The surface of the transcriptional regulator MraZ from Rhodospirillales that the binder covered was built around several short strands, bordered by helices and loops. It offered exposed backbone groups and small nonpolar patches in the middle, with charged side chains toward either end. The binder was a helical minibinder of 90 residues. All structures and effects on binding were computed rather than measured, each effect reflecting how a model judged the predicted interface.

Target sequence: MAVFLSTYVNKVDRKGRVSIPAQFRQSLAKTSAPNTVYLWPSLNHQALEGADQDYLDVLSESLESPDLDADERDMIETFIFGKLIPVSSDAEGRIVLPRELAEFAGITEEAAFIGRRKTFQIWEPEALKAHEAALREQVVRKDISLSQIVAKASRGAASRSGEGA

Starting binder sequence: MTAEEILDLQRRAIEAGDYDAFAAAHVKMGMYANKRKNYPLPNAIAEFNTEVQAKVRERDARTKSEVLRIREELFGEFAERVREIERARQ

Predicted starting complex, target first:
């Protein structure tokens, strides 16, 4: 499974081609399908979600969990699998952004790739700046402790797995 | 549902001029491919999508009918590749 870190801004050409960041390509090279990327519209933002083949395999297997009810499964199938577009990278590491996805995210001349560890997102660059500014304001306004959030998440993951994975 | 049955749904959608039926069947092909973990098949789907989108951009295709026509042009090679991949896996 790839790990996607940092933020990169690349130009989109007139044919909708954009380079995947070199660091993302280096991580993708270690996956089961190095030239295959999965893109879908974000539920929460006018941005794209992106993932590798190994992530999608894990997500697909998770749909068989007895912990998911029918409504939750239907949401994942409808909003992710039903909207998901697999694309291939060329020999230069470029992908063609499907026009429908580019229009959804407002992407025209530049695309910002932001790593989310297990996945990445693709944004219009000014929209990403605005989103980051809003998050920064929220951290201050709500007195949010990122250290406490990380600690809470670690306890939840260990408890849920039961295997100590 | 088998890959051949899904290809038949896609072929019938093309014959009917039914973009939405093709799109729904194509989603089923993607889900089929993911459950099988036969990675030449996900890659073939990704390459088909990429070639379609390259032609969509090149021709400035704006309607469902125009996109379906592009899919029709590329479908024969895609279907043949799917069948070849499935046979090799057995």
């Amino acid at each position: 499974m790839a790990v996607f870190l940092s933020t990169y801004v690349n130009k989109v050409d007139r044919k909708g081609r954009v380079s995947i960041p070199a660091q993302f390509r280096q991580s993708l090279a270690k996956t089961s399908a190095p030239n295959t990327v999965y893109l879908w519209p974000s539920l929460n933002h006018q941005a794209l979600e992106g993932a590798d083949q190994d992530y999608l395999d894990v997500l697909s297997e998770s749909l068989e969990s007895p912990d998911l009810d029918a409504d939750e499964r239907d949401m994942i199938e409808t909003f992710i699998f039903g909207k998901l577009i697999p694309v291939s990278s060329d020999a230069e590491g470029r992908i063609v952004l499907p026009r429908e996805l580019a229009e959804f995210a407002g992407i025209t001349e530049e695309a910002a790739f932001i790593g989310r560890r297990k996945t990445f997102q693709i944004w219009e660059p000014e929209a990403l700046k605005a989103h980051e500014a809003a998050l920064r304001e929220q951290v201050v306004r709500k007195d949010i402790s990122l250290s406490q959030i990380v600690a809470k998440a670690s306890r939840g993951a260990a408890s849920r797995s039961g295997e100590g994975a | 549902m088998t890959a051949e049955e899904i290809l038949d749904l896609q072929r019938r959608a093309i014959e009917a001029g039914d973009y939405d039926a093709f799109a729904a069947a194509h989603v089923k092909m993607g889900m089929y491919a993911n459950k099988r973990k036969n990675y030449p098949l996900p890659n073939a789907i990704a390459e088909f999508n990429t070639e379609v989108q390259a032609k969509v951009r090149e021709r400035d295709a704006r309607t469902k009918s125009e996109v379906l026509r592009i899919r029709e042009e590329l479908f024969g090679e895609f279907a043949e590749r799917v069948r070849e991949i499935e046979r090799a896996r057995q």

In the starting design, the binder's third helix lay across target residues I85 to S88 and V96 to R99, while its second helix and the following loop reached target Q53, D57, E61 and G82. Each variant was made from, and compared with, the best design up to that point, termed the baseline. All substitutions were in the binder.

Against the baseline, the N49K variant lost heavily on predicted affinity. Binder N49, in the third helix, had rested against target I85 and P86 and formed a hydrogen bond with the P86 backbone. With lysine there, the binder could not be placed reliably. A long, charged side chain was probably a poor replacement for a short amide paired with the edge of a strand.

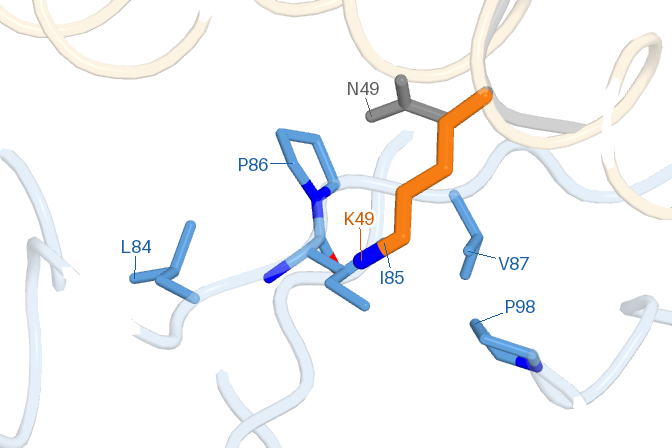
N49K overlaid on the baseline pose near target I85, P86 and V87, with the old side chain in gray, the new one in orange and target residues in blue. Each close-up shows one of several predicted models, with close polar atoms joined by dashes; the discussion ignores those that don't recur across predictions.

All told, the variant combining K37A, P42Q and E47K was predicted to bind far more weakly. Binder K37 had formed a salt bridge with target E61 and touched D57, binder P42 had leaned on target Q53, and binder E47 had only grazed target S88. Alanine could not have kept the salt bridge, but no dependable complex emerged, and the loss could not be assigned to one substitution.

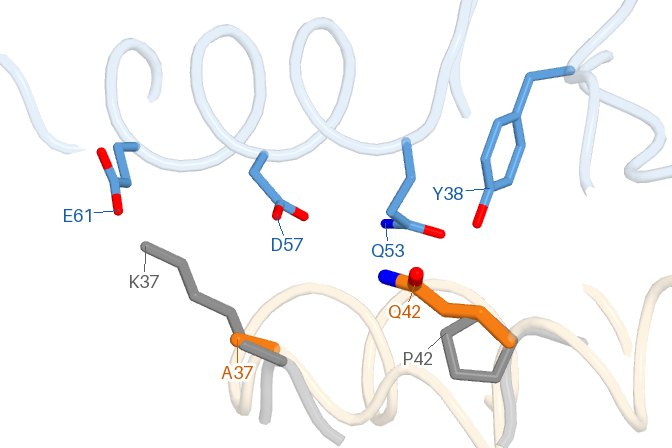
P42Q and K37A overlaid on the baseline pose, with target Y38, Q53, D57 and E61.

The modelled grip of the variant carrying V27I, E47T and N49Y loosened sharply. Binder V27 had sat against target G82, and E47 had lain at the fringe of the interface. The variant's own contacts were uncertain. A bulky tyrosine may have disrupted the bond from position 49 to the target P86 backbone, although either accompanying substitution could also have been responsible.

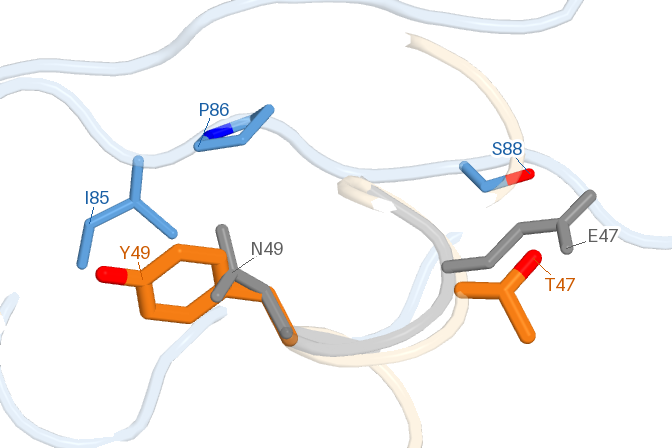
N49Y and E47T beside target I85, P86 and S88.

For A46F, the model expected binding to fall steeply. The methyl group of binder A46 had nestled among target T36, P86, V87 and S88, where the third helix ran close to the strands. No convincing arrangement was found with phenylalanine, which suggested that its ring was too large for the space.

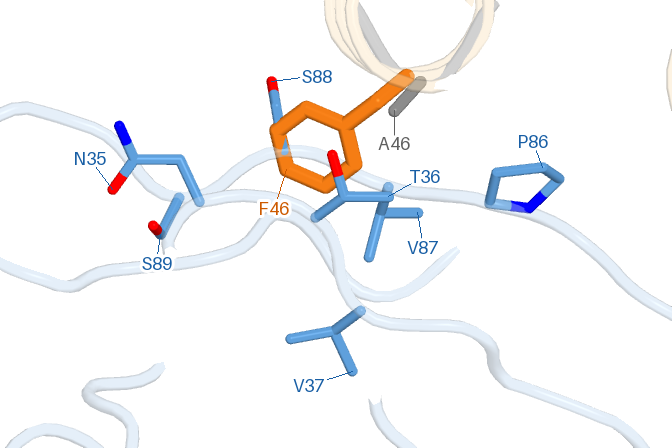
A46F superimposed on the baseline pose, among target T36, P86, V87 and S88.

With Y39K, R57F and D60G, predicted binding weakened greatly. Binder Y39 had hydrogen-bonded to target D57, binder R57 had done so to the backbone of target L97, and binder D60 had paired with the charge of target R99. Phenylalanine has no side-chain donor and glycine no charge, so the latter two interactions could not have survived. The complex was too uncertain to show which change mattered most.

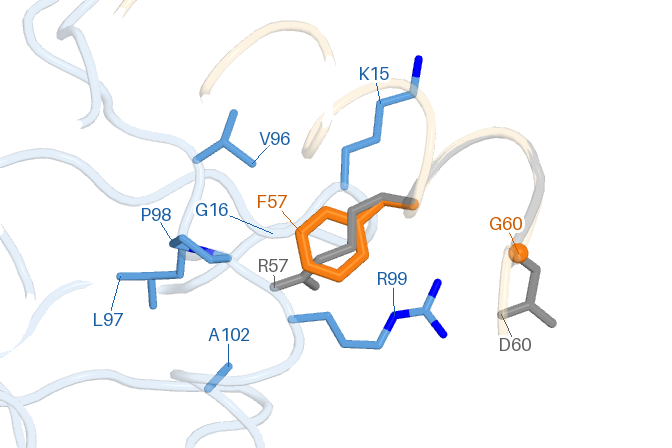
R57F and D60G superimposed on the baseline pose, near target K15, G16, L97 and R99.

The T50N variant lost to the baseline on computed affinity by a wide margin. Binder T50 had hydrogen-bonded to both the backbone and the side chain of target S88 while touching V96. Asparagine, which gave no settled binding mode, is also polar, but it presumably could not reproduce threonine's compact pairing of a hydroxyl with a methyl group.

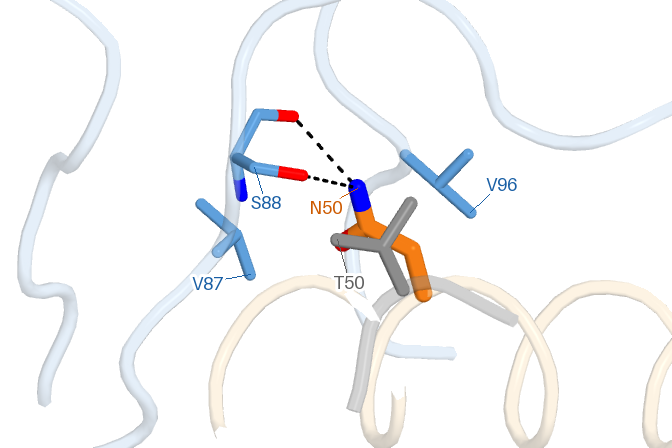
T50N with target V87, S88 and V96.

Overall, the E47S variant was expected to bind much more weakly. Binder E47 had made only glancing contact with target S88, yet with serine the binder's position became uncertain. The contacts did not explain this result.

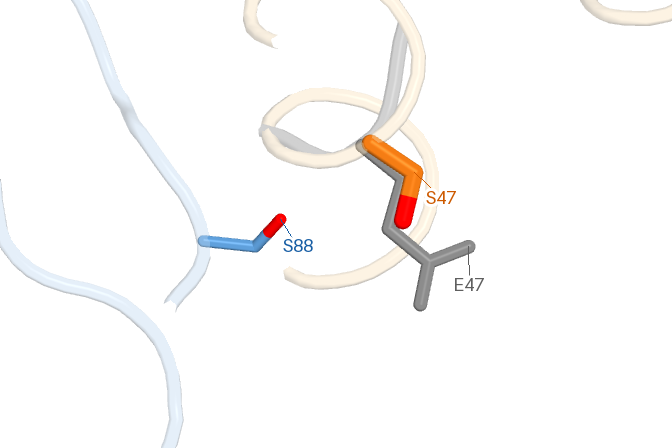
E47S next to target S88.

The predicted hold of the V27M, N43Q and T50Y variant on the target slackened markedly. The original residues had met target G82, T36 and S88, respectively, and no trustworthy structure showed where their replacements lay. Tyrosine seemed unlikely to preserve the short-range hydrogen bonds of binder T50, in keeping with T50N, but its effect was not isolated.

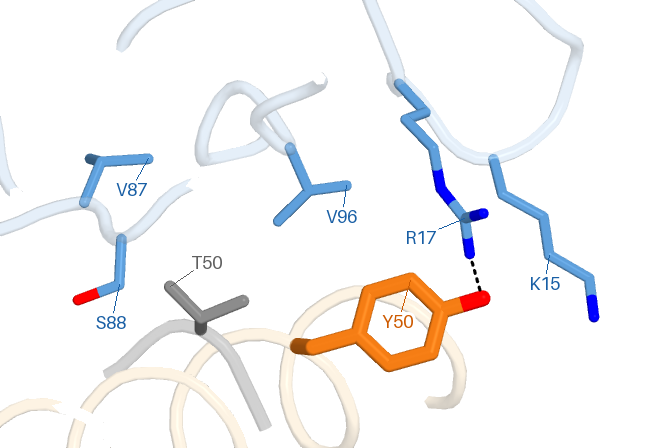
T50Y amid target K15, R17, V87, S88 and V96.

For A46I, N49I and V56D together, the model anticipated a large drop in binding. The isoleucines added branched bulk at the close approach of binder A46 and removed the amide that had bonded to target P86. Binder V56 had engaged target R99 through its main chain, so the effect of aspartate was harder to judge. Crowding and lost hydrogen bonding were both plausible, though no reliable complex was available to distinguish them.

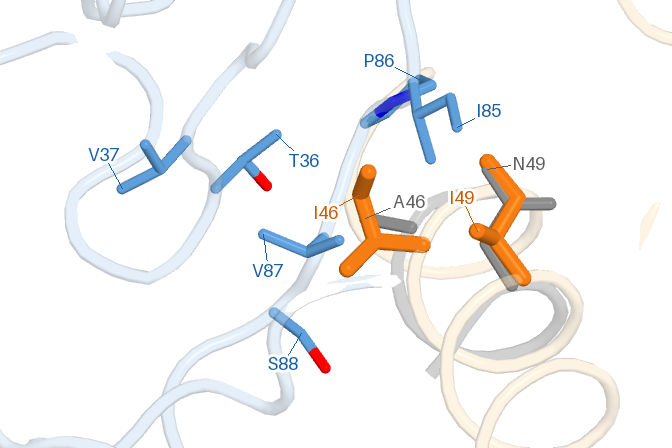
A46I and N49I placed on the baseline pose, with target T36 and I85 to S88.

With N34T, N43Y and D60W, computed binding deteriorated severely. Each substitution altered a polar contact: binder N34 and N43 had hydrogen-bonded to target Q53 and T36, respectively, and binder D60 had formed the salt bridge to target R99. Tryptophan could not supply that charge, but the binder's placement was unresolved and the contributions could not be separated.

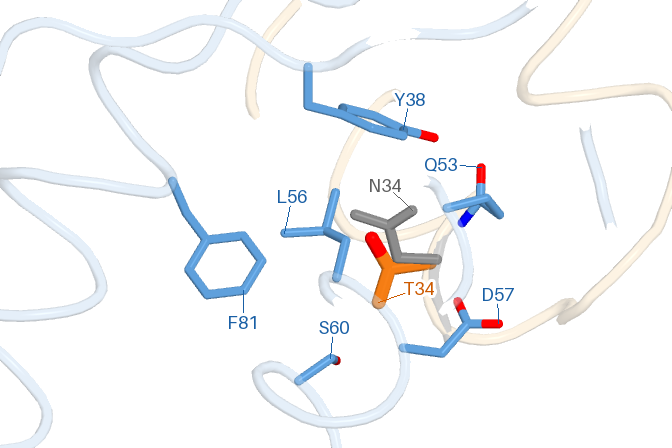
N34T placed on the baseline pose, near target Y38, Q53, L56 and F81.

Compared with the baseline, the N43Q variant fell far behind on predicted affinity. Glutamine kept the amide with which binder N43 had bonded to target T36, but carried it one methylene farther out, and no well-defined complex resulted. The added reach and flexibility may have left that group poorly positioned.

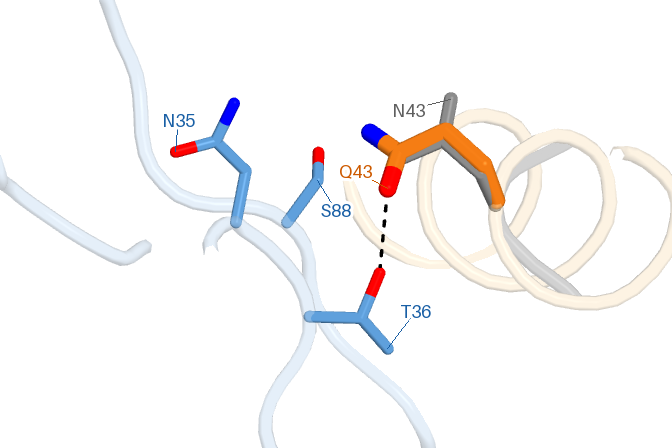
N43Q alongside target N35, T36 and S88.

Taken as a whole, the N34Y, N43H and D60R variant was modelled as binding far more weakly. The original links to target Q53, T36 and R99 gave way to an uncertain interface. Arginine at binder position 60 would have turned an attraction to target R99 into a likely repulsion, which offered one explanation, but the result did not establish that each substitution was harmful.

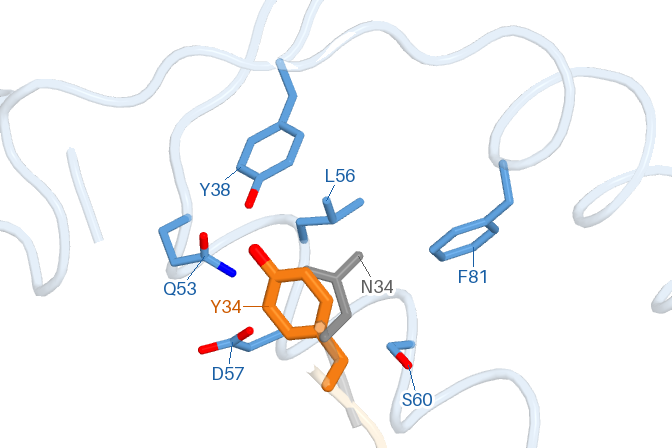
N34Y overlaid on the baseline pose, with target Y38, Q53, L56 and F81.

The predicted grip of the R57Y variant tightened greatly, and it replaced the starting design as the baseline. Binder R57 had touched target K15, G16 and R99 and bonded to the L97 backbone, but had also held a positive charge close to that of R99. Tyrosine kept these contacts, including the hydrogen bond, and added packing against target V96. The gain probably came from relieving repulsion and improving the fit while retaining a donor, which phenylalanine in the earlier combination had lacked. Elsewhere, binder N34 gained a hydrogen bond to target Y38, while binder I45 lost contact with target P86 and binder V56 lost its backbone bond to target R99.

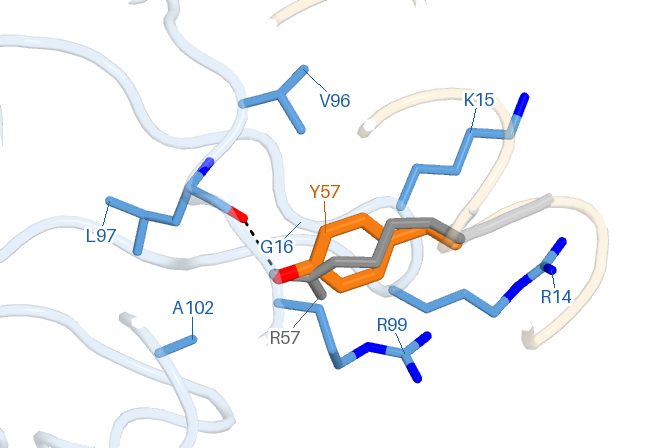
R57Y among target K15, G16, V96, L97 and R99.

For K37R, the model expected binding to stay about level, and the substitution was not carried forward. Arginine in this binder loop touched target D57 and formed a salt bridge with E61, just as lysine had, although the bond between binder N34 and target Y38 disappeared. Either positive side chain appeared to suit this acidic patch.

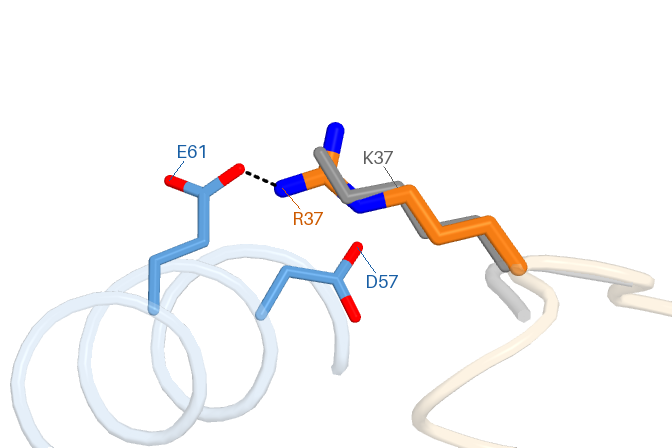
K37R beside target D57 and E61.

With V27K, N34L and N43H, predicted binding improved, and all three joined R57Y in the baseline. Binder K27 kept the contact with target G82 and added a hydrogen bond to its backbone. Binder L34 gave up hydrogen bonds to target Y38 and Q53 for nonpolar packing against F81. Binder N43 had by then only skimmed target N35 and T36, whereas histidine lay against N35 and hydrogen-bonded to T36. The backbone bond from binder V56 to target R99 also returned. No substitution could be credited alone, and the earlier appearance of N43H in an unfavorable combination showed how little a grouped result revealed about its members.

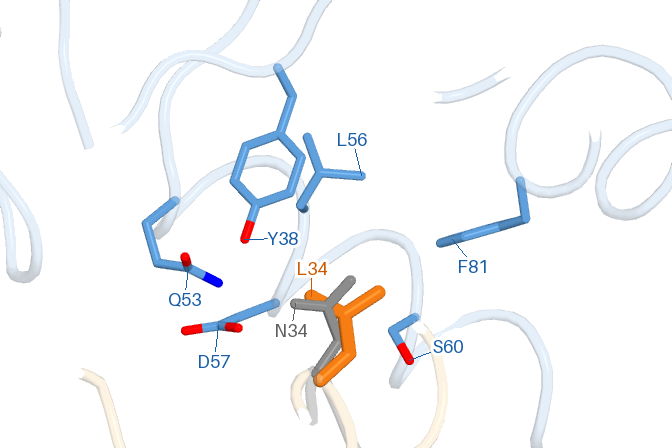
N34L with target Y38, Q53, L56 and F81.

Against this baseline, the A46K variant lost substantially on predicted affinity. Binder A46 had remained tucked against target P86, V87 and S88, and lysine left the binder without a credible docking arrangement. Together with the phenylalanine and isoleucine variants, this pointed to a lack of room, whatever the chemistry of the larger side chain.

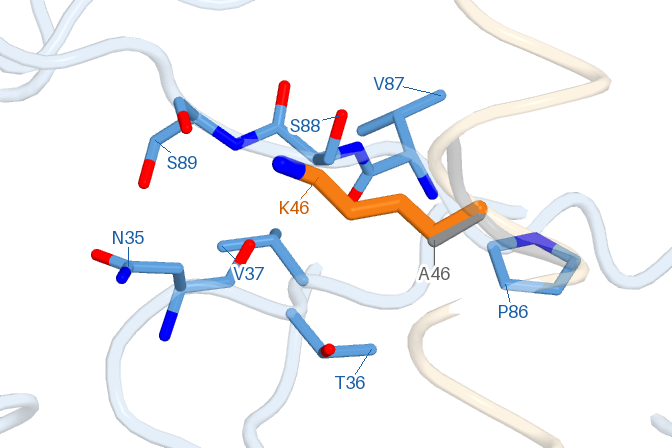
A46K superimposed on the baseline pose, near target T36, P86, V87 and S88.

The best design overall carried V27K, N34L, N43H and R57Y. It was predicted to bind far more strongly than the starting design, and its interface was modelled with confidence.

Final binder sequence: MTAEEILDLQRRAIEAGDYDAFAAAHKKMGMYALKRKNYPLPHAIAEFNTEVQAKVYERDARTKSEVLRIREELFGEFAERVREIERARQ

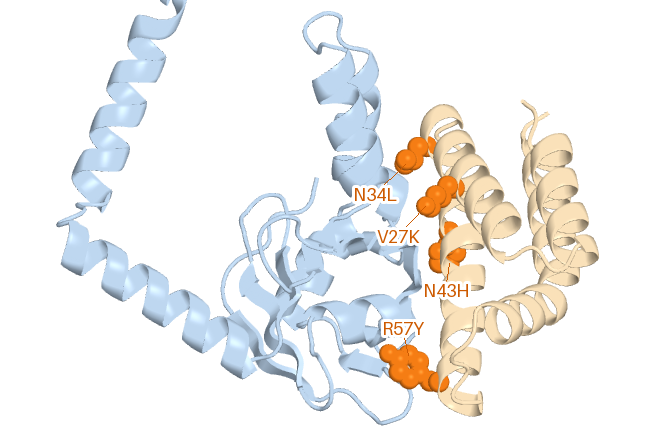
The whole final complex, with the target in pale blue, the binder in pale orange and the side chains that differ from the start as orange spheres.

The predictions favored a binder whose third helix fitted closely against the target strands. This called for a very small side chain at binder position 46, a short amide at 49 for the backbone of target P86, and threonine at 50 for target S88 and V96. At binder position 57, they preferred a neutral aromatic residue able to hydrogen-bond to target L97 between the basic K15 and R99. Around this core, the favored design set a positive residue at 37 against target E61, and retained binder Y39 against target D57 and binder D60 against target R99, although the latter two were never varied alone. Lysine at 27, leucine at 34 and histidine at 43 were supported as a set.

The binder changes to avoid, on these predictions, were added bulk at 46, replacement of the short hydrogen-bonding residues at 49 and 50, glutamine at 43 and, more tentatively, positive charge near target R99. Binder E47 was also best left in place, since even that marginal contact position proved sensitive to substitution in the model.